# Shaping an antibody Fv against an Arthrobacter DUF427 protein

A loop tryptophan, with an arginine right beside it, is the landmark of this site on a DUF427 domain-containing protein from Arthrobacter. Nearby strands supply more aromatic rings and a run of threonines.

Target: MPKAVWNNQVIAESATTVLVEGNHYFPKDSVKEEFFRPSPTQTTCPWKGQAHYVTLEADGKQSVDAGWFYPQPKDAAQNIKDHYAFWRDVVVTD

Starting Fv: VH: QVQLVQSGSELKKPGASVKVSCKASGYTFTDYDMNWVRQAPGQGLEWMGWINTYTGKPTYAQGFTGRFVFSLDTSVSTAYLQISSLKAEDTAVYYCARRLAALDSDPPPEDPLGVWGQGTTVTVSS VL: DIQMTQSPSTLSASVGDRVTITCRASQSIFEQLAWYQQKPGKAPKLLIYKATNLQSGVPSRFSGSGSGTEFTLTISSLQPDDFATYYCQQYDRFPWTFGQGTKLEIK

This is the structural model for those sequences.
């Protein structure tokens, strides 16, 4: 079962992730949003749209922009709407 | 044909301002963020930051806040770098650059800077 | 910020030589490393992305290796056209940072 671990905490776990470009996209209801802080960072993907980011925070530790999602994906990426993917110091395992 | 064409070289006195343009062609301008990179004479490359071409929101690297302003005119597919209160230390070549398309397009940025403008030399001297 | 340190700073070599340039990151950047070539008066040109992948149109004598904190660019048989300055760059996390450069001089 795919899961995401950060700061020795499981922050997402789901059997129903969507795998896109090698990244597990976790359904919103499978992530622990208490670790998420808003980020003003946005980047542009030509076929998925505007990526928005979240910063992870717990116990005075942060990982800036360690998660991303597409709240208004383009047509070809509708399957990852309301899904989160992770990078940096987040360990994602099958 | 993807291309970034920058405005010509500038010779300025300390305290003046300069505005460098970067006109994009051959792709949808608002689909790719625009990066700015500085290279002082005889020195290496320094990432200054980028501007989201869809939202118009700039992000500056530390050390490039205040006197450096990124902006856009999407109607002519052009990004701008404005430097105010020019100092001798601002003498450099300034590049605009865009990431590659069609490799891995997923954020986080998994594509490095594959498309570069020709550079604009800004010389600040008394 | 992630510091990128290249070595050597300057390298003199002859046509036909095998040359290796190293790049070290102050923290793991996984495979998120690029190599650029810059000739005098020209913009940088991307050679290698994701540490090992050769960009389209780049001669096969160029190769990259490494992951984590240690990376190398290798030119297997140096050609006159390879006279340039080479930069590594991490793109794992903002701010993106470059190595200080390696100037390759051909004797």
């Amino acid at each position: 079962m795919p899961k995401a671990v950060w700061n020795n905490q499981v922050i997402a776990e789901s059997a129903t992730t969507v795998l896109v470009e090698g990244n597990h996209y976790f359904p919103k209801d499978s992530v622990k949003e208490e670790f998420f802080r808003p980020s003003p960072t946005q980047t542009t993907c030509p076929w998925k749209g505007q990526a928005h980011y979240v910063t992870l925070e717990a116990d005075g530790k942060q990982s800036v922009d360690a998660g991303w999602f597409y709240p208004q994906p383009k047509d070809a990426a509708q399957n990852i709407k309301d899904h989160y993917a992770f990078w940096r110091d987040v360990v994602v395992t099958d | 044909q993807v291309q970034l064409v920058q405005s010509g070289s500038e010779l300025k006195k300390p305290g003046a301002s300069v505005k460098v343009s970067c006109k994009a062609s051959g792709y949808t301008f608002t689909d790719y963020d625009m990066n700015w990179v500085r290279q002082a004479p005889g020195q290496g490359l320094e990432w200054m930051g980028w501007i989201n071409t869809y939202t118009g929101k700039p992000t500056y690297a530390q050390g490039f806040t205040g006197r450096f302003v990124f902006s856009l005119d999407t109607s002519v597919s052009t990004a701008y770098l404005q430097i105010s209160s020019l100092k001798a230390e601002d003498t450099a070549v300034y590049y605009c650059a865009r990431r590659l398309a069609a490799l891995d397009s997923d954020p986080p940025p998994e594509d490095p800077l594959g498309v570069w403008g020709q550079g604009t030399t800004v010389t600040v001297s008394s | 910020d992630i510091q990128m340190t290249q070595s050597p700073s300057t390298l003199s070599a002859s046509v036909g030589d095998r040359v290796t340039i190293t790049c070290r990151a102050s923290q793991s950047i996984f495979e998120q490393l690029a190599w650029y070539q810059q000739k005098p008066g020209k913009a940088p040109k991307l050679l290698i992305y994701k540490a090992t992948n050769l960009q389209s149109g780049v001669p096969s004598r160029f190769s990259g290796s490494g992951s984590g904190t240690e990376f190398t660019l290798t030119i297997s048989s140096l050609q006159p056209d390879d006279f340039a300055t080479y930069y590594c760059q991490q793109y794992d996390r903002f701010p993106w940072t470059f190595g200080q450069g390696t100037k390759l001089e051909i004797k």

Numbering is sequential along each chain. Antibody residues are marked heavy or light, and all others, including the landmark W87 and R88, belong to the target. Every structure and verdict here is a computed view of the interface, with no experiment behind it. Each mutant is compared with the parent sequence, meaning the best design so far.

## The P46 loop and the polar contacts

The first mutant combines heavy Y32→F, at a contact with P46, with light F30→S and light R93→A, which respectively rest against R88 and bring a like charge near it. Predicted binding is reduced. No reliable pose emerges, so the cause is unclear.

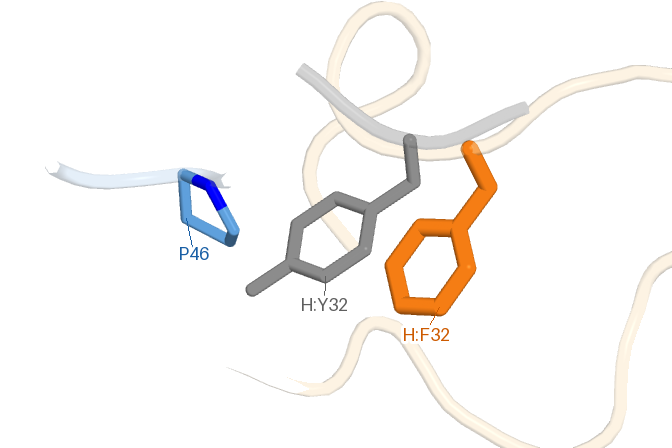
Heavy Y32→F beside target P46, with the old side chain gray, the new one orange and target residues blue. The close-ups each come from a single predicted structure, whose polar contacts are dashed; only those that persist from model to model count as bonds in the text.

Heavy N52→R, R99→E and S105→T change hydrogen-bond partners of Q50, the T44 backbone and E21/W47/K48, respectively, while light D92→S alters a marginal contact with W87 and R88. This mutant scores below the parent sequence. Its placement is uncertain, though disturbing so many polar contacts is a plausible cost.

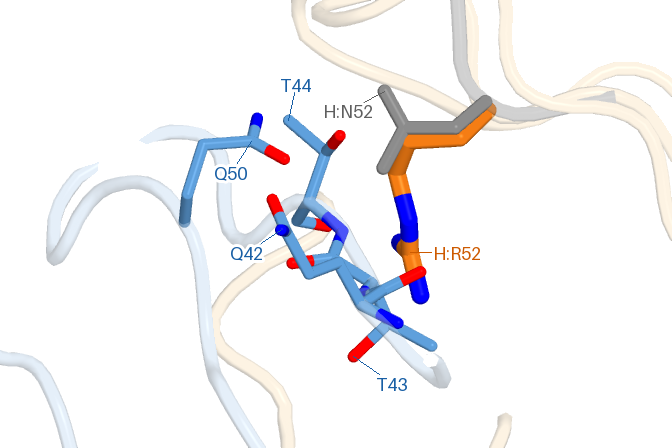
Heavy N52→R on the earlier pose, with target Q42, T43, T44 and Q50.

Next come heavy D33→F, S105→R and D106→E. The first two old residues hydrogen-bond to T44 and E21/W47/K48. Heavy D106 bonds to N23, Y25 and Y70, pairs with K48 and touches W68, but sits near the acidic E21. The mutant ranks lower, again without a dependable structure. Larger side chains may fit these polar sites poorly.

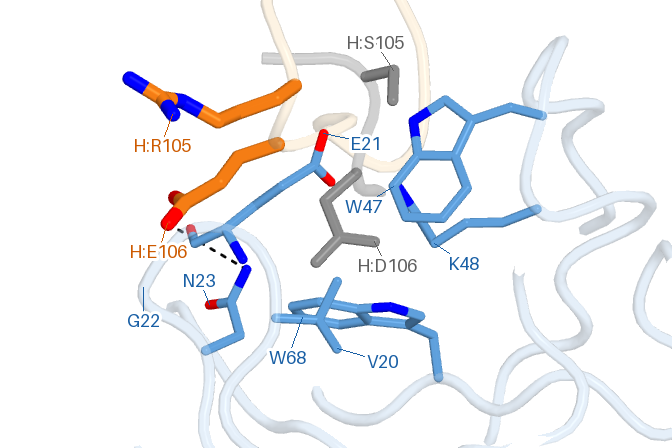
Heavy D106→E and S105→R among target E21, N23, W47, K48 and W68.

## CDR-H3 and the aromatic patch

Heavy R99→P removes a bond to the T44 backbone, heavy E110→F replaces a residue with no stable contact, and light F30→Y modifies the ring against R88. Predicted affinity is much higher, and this becomes the parent sequence.

The pose shifts. Heavy F110 lies against T43, Y53 and W87, heavy P109 gains Y53 and W68, and light Y30 keeps R88. Heavy P99 makes no lasting contact, and heavy D106 loses its Y25 and K48 links along with its unfavorable approach to E21. Covering aromatic surface probably outweighs the lost polar bonds, although no mutation is tested alone.

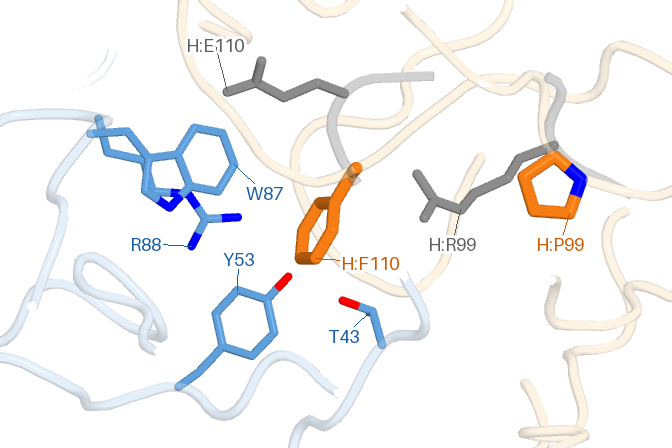
Heavy E110→F and R99→P on the new pose, with target T43, Y53, W87 and R88.

Heavy P109→M replaces the proline now touching Y53, W68 and W87. With it come heavy T55→I, which grazes Q42 and Q50, and light F94→D, which grazes T41. Predicted binding falls sharply. Heavy M109 reaches only T43, which heavy F110 loses, and light D94 makes no stable contact. Heavy I55 gains T44, apparently too little to offset the lost aromatic packing.

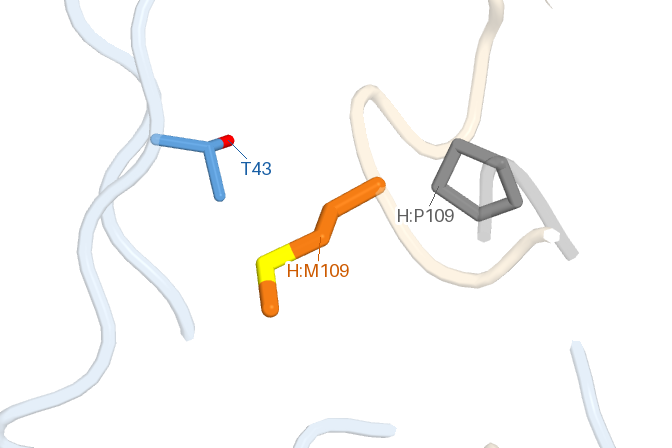
Heavy P109→M on the new pose, beside target T43.

Heavy D31→T and Y32→W alter the P46 contacts and a salt bridge to K74. Heavy D106→Y changes a residue whose backbone bonds to E21, and light D92→V removes a salt bridge to R88. The result ranks far lower and cannot be placed confidently. Losing both charge pairs may contribute.

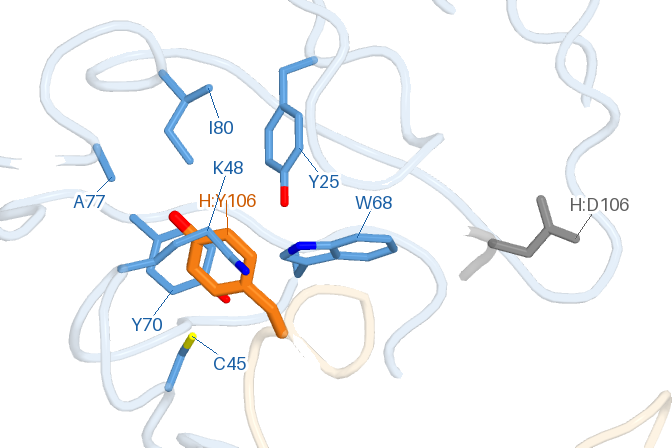
Heavy D106→Y on the earlier pose, near target Y25, C45, K48, W68 and Y70.

Heavy P109→G strips away the side chain touching the aromatic patch, alongside heavy Y54→F against Q50 and light Q32→R against W87. Predicted binding is improved, so all three carry forward.

Heavy F54 and light R32 keep their partners, and arginine can favorably face a tryptophan ring. Heavy G109 only brushes T43 and T44, and heavy F110 loses T43. However, heavy P107 gains Y53, heavy N52 bonds to the Q42 backbone, and the heavy S105 backbone bonds to N23. Glycine may let the loop settle more closely.

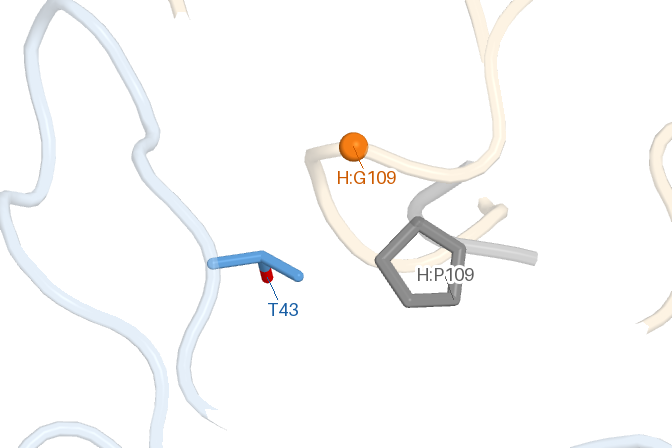
Heavy P109→G on the new pose, beside target T43.

Heavy P107→M and F110→Y change residues on Y53 and W87, with the proline also touching W68. Heavy T55→D accompanies them at the fringe of Q42 and Q50. Together they are expected to reduce affinity. Heavy Y110 adds a bond to D65, but heavy M107 leaves the rings, and heavy P108 moves onto them, giving up T44 and its backbone bond to T43. The loop seems to slip out of register.

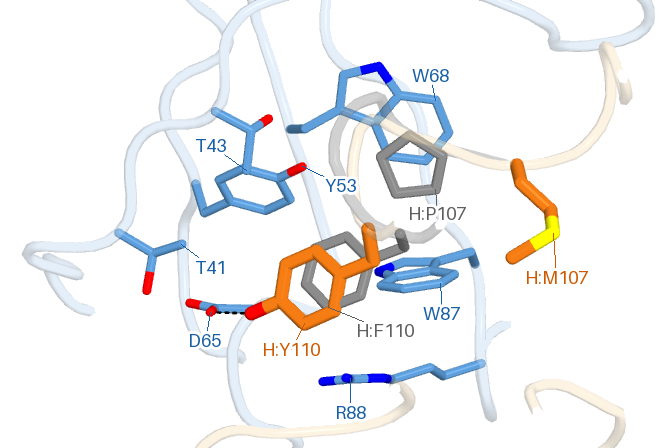
Heavy F110→Y and P107→M near target T43, Y53, D65, W68 and W87.

## Around Q50, T44 and W87

Heavy D31→N neutralizes the partner of K74, heavy N52→S shortens the link to Q42 and Q50, heavy P107→W enlarges a contact with the aromatic patch, and light R93→V changes a faint one with R88. The mutant scores far below the parent sequence. The salt bridge becomes a hydrogen bond, and heavy S52 trades Q42 for T44. Heavy W107 holds only W87, while heavy P108 loses T44, C45 and its T43 bond, suggesting another displaced loop.

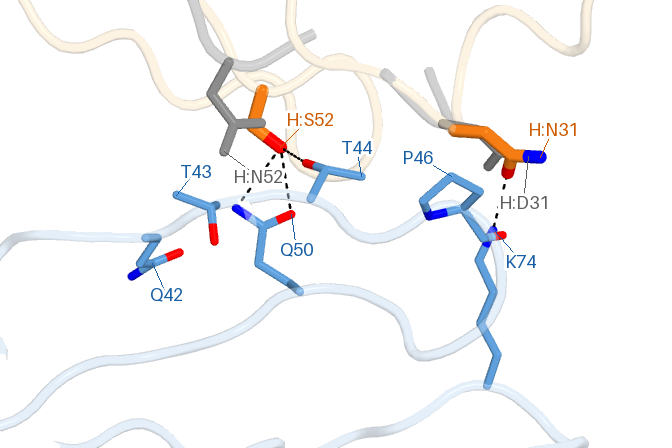
Heavy D31→N and N52→S with target Q42, T44, P46, Q50 and K74.

Heavy F54→Y, light Y30→F and light R32→Q restore starting residues against Q50, R88 and W87, while heavy P99→Q changes a noncontacting position. Predicted affinity is lower. Light F30 lacks the tyrosine's bond to the D89 backbone, and light Q32 only skims W87. Either loss could matter, since the heavy-chain partners stay the same.

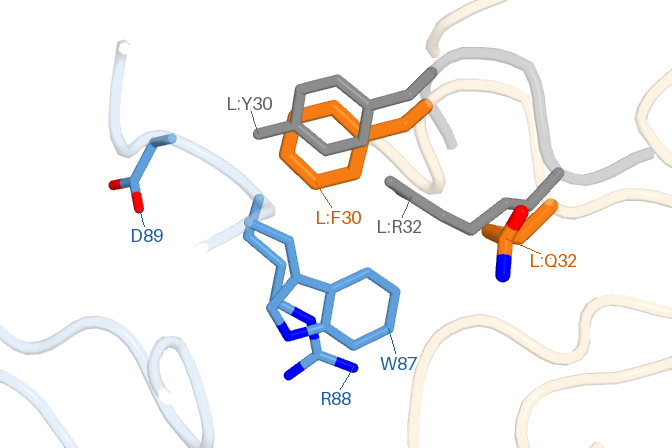
Light Y30→F and R32→Q beside target W87, R88 and D89.

Heavy D33→N, F54→L and P107→K alter the bonds to T44, the Q50 contact and the aromatic packing. Predicted binding is greatly reduced. Heavy L54 keeps Q50, but heavy N33 loses the T44 backbone and heavy K107 loses Y53. The bonds to Q42 and N23 also disappear, which suggests a general loosening.

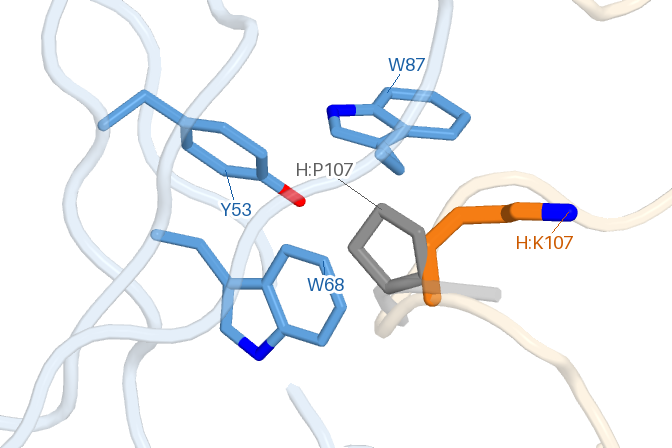
Heavy P107→K against target Y53, W68 and W87.

Heavy T30→S trims a slight T44 contact, heavy N52→Q lengthens the bridge between Q42 and Q50, and heavy P107→I again changes the residue on the rings. This ranks lower. Heavy Q52 keeps Q42 but misses Q50, heavy I107 misses Y53, and heavy D33 loses the T44 backbone. Hydrophobicity alone seems unable to replace proline's shape.

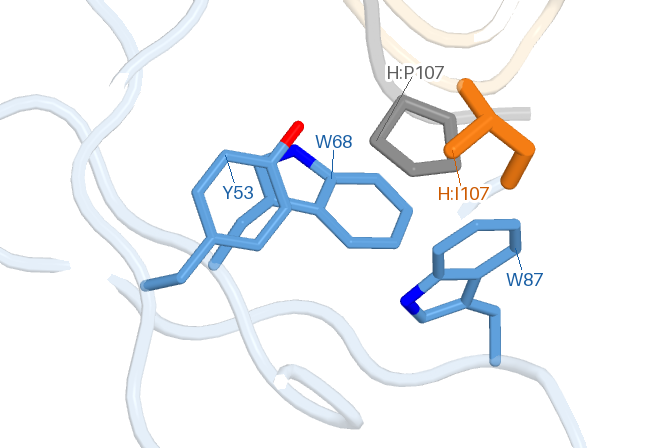
Heavy P107→I against target Y53, W68 and W87.

Heavy N52→V removes the same polar bridge, heavy G109→H adds bulk near T43 and T44, heavy F110→R puts a charge on Y53 and W87, and light R93→Q sits at the edge of R88. A large drop in affinity is expected. Heavy R110 keeps both rings and heavy H109 gains T43, C45 and Y53, but heavy P107 loses Y53 and heavy P108 loses T44. Histidine may crowd its neighbors, and heavy V52 cannot make asparagine's bonds.

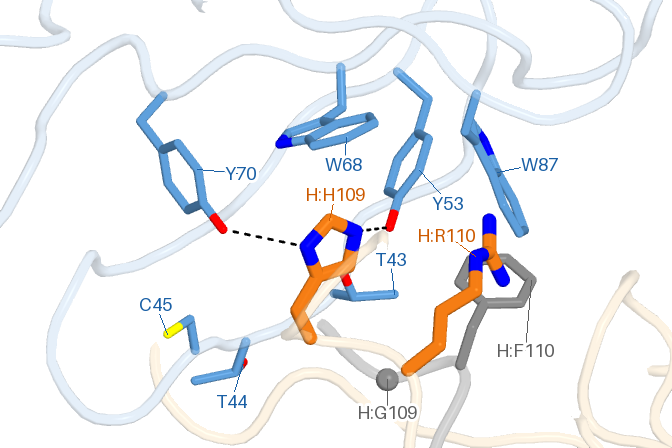
Heavy F110→R and G109→H among target T43, C45, Y53, W68 and W87.

## The flanks of CDR-H3 and the rim

Heavy L100→R, D111→G and L113→F change residues without stable target contacts, and heavy A102→S changes one that skims E21. Predicted affinity is higher, making this the parent sequence. The new side chains gain no partners, though heavy D33 now also packs against T44. The contacts explain little, and an effect on loop shape is only a guess.

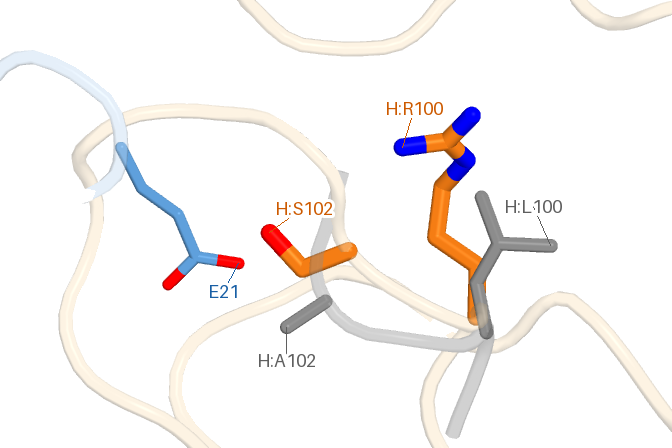
Heavy A102→S and L100→R, with target E21.

Heavy Y32→I alters the P46 contact, heavy F110→H the ring on T43, Y53 and W87, and light R93→N the faint R88 contact. It scores below the parent sequence. Heavy I32 keeps P46, and heavy H110 bonds to Y53 but leaves T43. Light N93 bonds to R88 while light D92 loses its salt bridge there, probably a poor exchange.

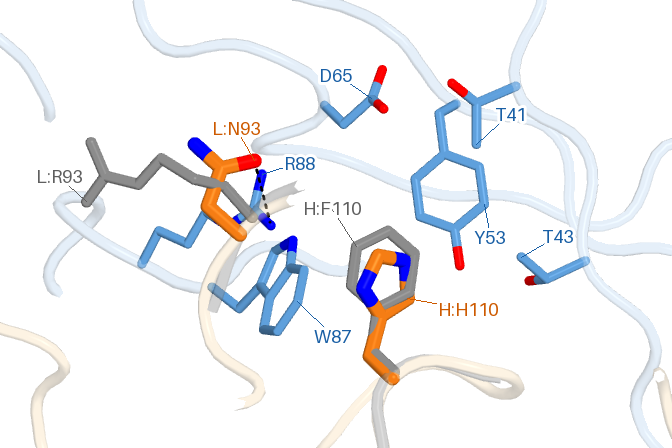
Heavy F110→H and light R93→N near target T43, Y53, W87 and R88.

Heavy F54→Q, light R32→I and light R93→E change the residues facing Q50, W87 and R88. Predicted binding is reduced. Heavy Q54 gains T44 and a bond to Q50, and light I32 still touches W87, but light E93 forms no salt bridge and light Y30 loses D89. That lost bond, or the missing arginine on W87, may be responsible.

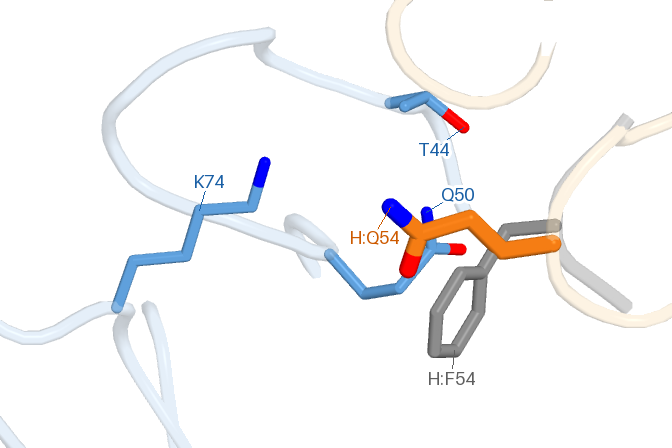
Heavy F54→Q with target T44, Q50 and K74.

Heavy A101→P, heavy G114→D and light E31→K all replace residues lacking stable target contacts. Predicted binding is essentially unchanged, and the parent sequence stays. The replacements make no lasting contacts either.

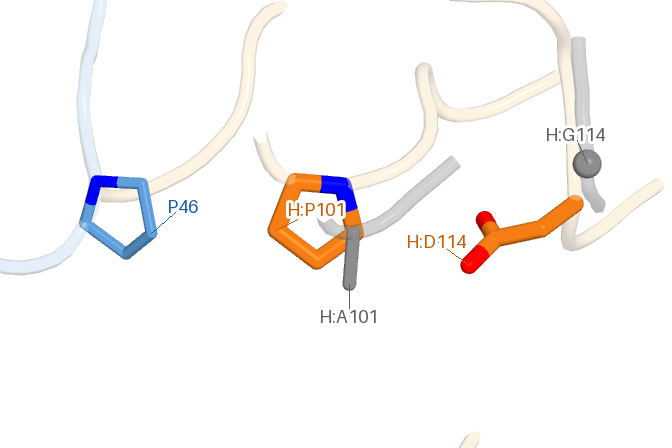
Heavy A101→P and G114→D, with target P46.

## What the site asks for

The best design carries heavy Y54→F, R99→P, L100→R, A102→S, P109→G, E110→F, D111→G and L113→F, plus light F30→Y and Q32→R. It ranks far above the start, with a confidently modelled interface.

Final Fv: VH: QVQLVQSGSELKKPGASVKVSCKASGYTFTDYDMNWVRQAPGQGLEWMGWINTFTGKPTYAQGFTGRFVFSLDTSVSTAYLQISSLKAEDTAVYYCARPRASLDSDPPGFGPFGVWGQGTTVTVSS VL: DIQMTQSPSTLSASVGDRVTITCRASQSIYERLAWYQQKPGKAPKLLIYKATNLQSGVPSRFSGSGSGTEFTLTISSLQPDDFATYYCQQYDRFPWTFGQGTKLEIK

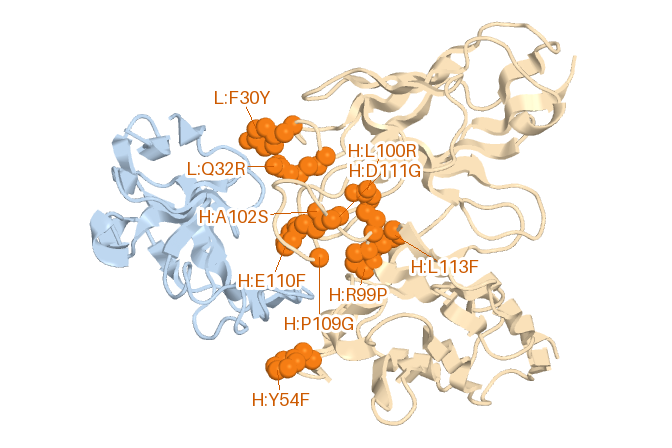
The final complex, with the target pale blue, the antibody pale orange and the mutated side chains as orange spheres.

The predictions favor compact, nonpolar coverage of Y53, W68 and W87, using proline at heavy 107 and phenylalanine at heavy 110. Heavy P108 fits against T43 through C45 and bonds through its backbone, with glycine beside it at heavy 109.

Around that core, they favor short polar side chains: heavy D33 for T44, heavy N52 for Q42 and Q50, and heavy D31 for K74. Aromatics at heavy 32, 50 and 54 cover P46, T43 and Q50. Light R32 meets W87, light D92 pairs with R88, and light Y30 rests on R88 while bonding to D89.

Since mutations always come in groups, individual preferences remain inferences. The predictions argue against replacing heavy P107 or N52, putting long or bulky side chains at heavy 109, and accepting a new hydrogen bond at the cost of an existing salt bridge or the fit of CDR-H3.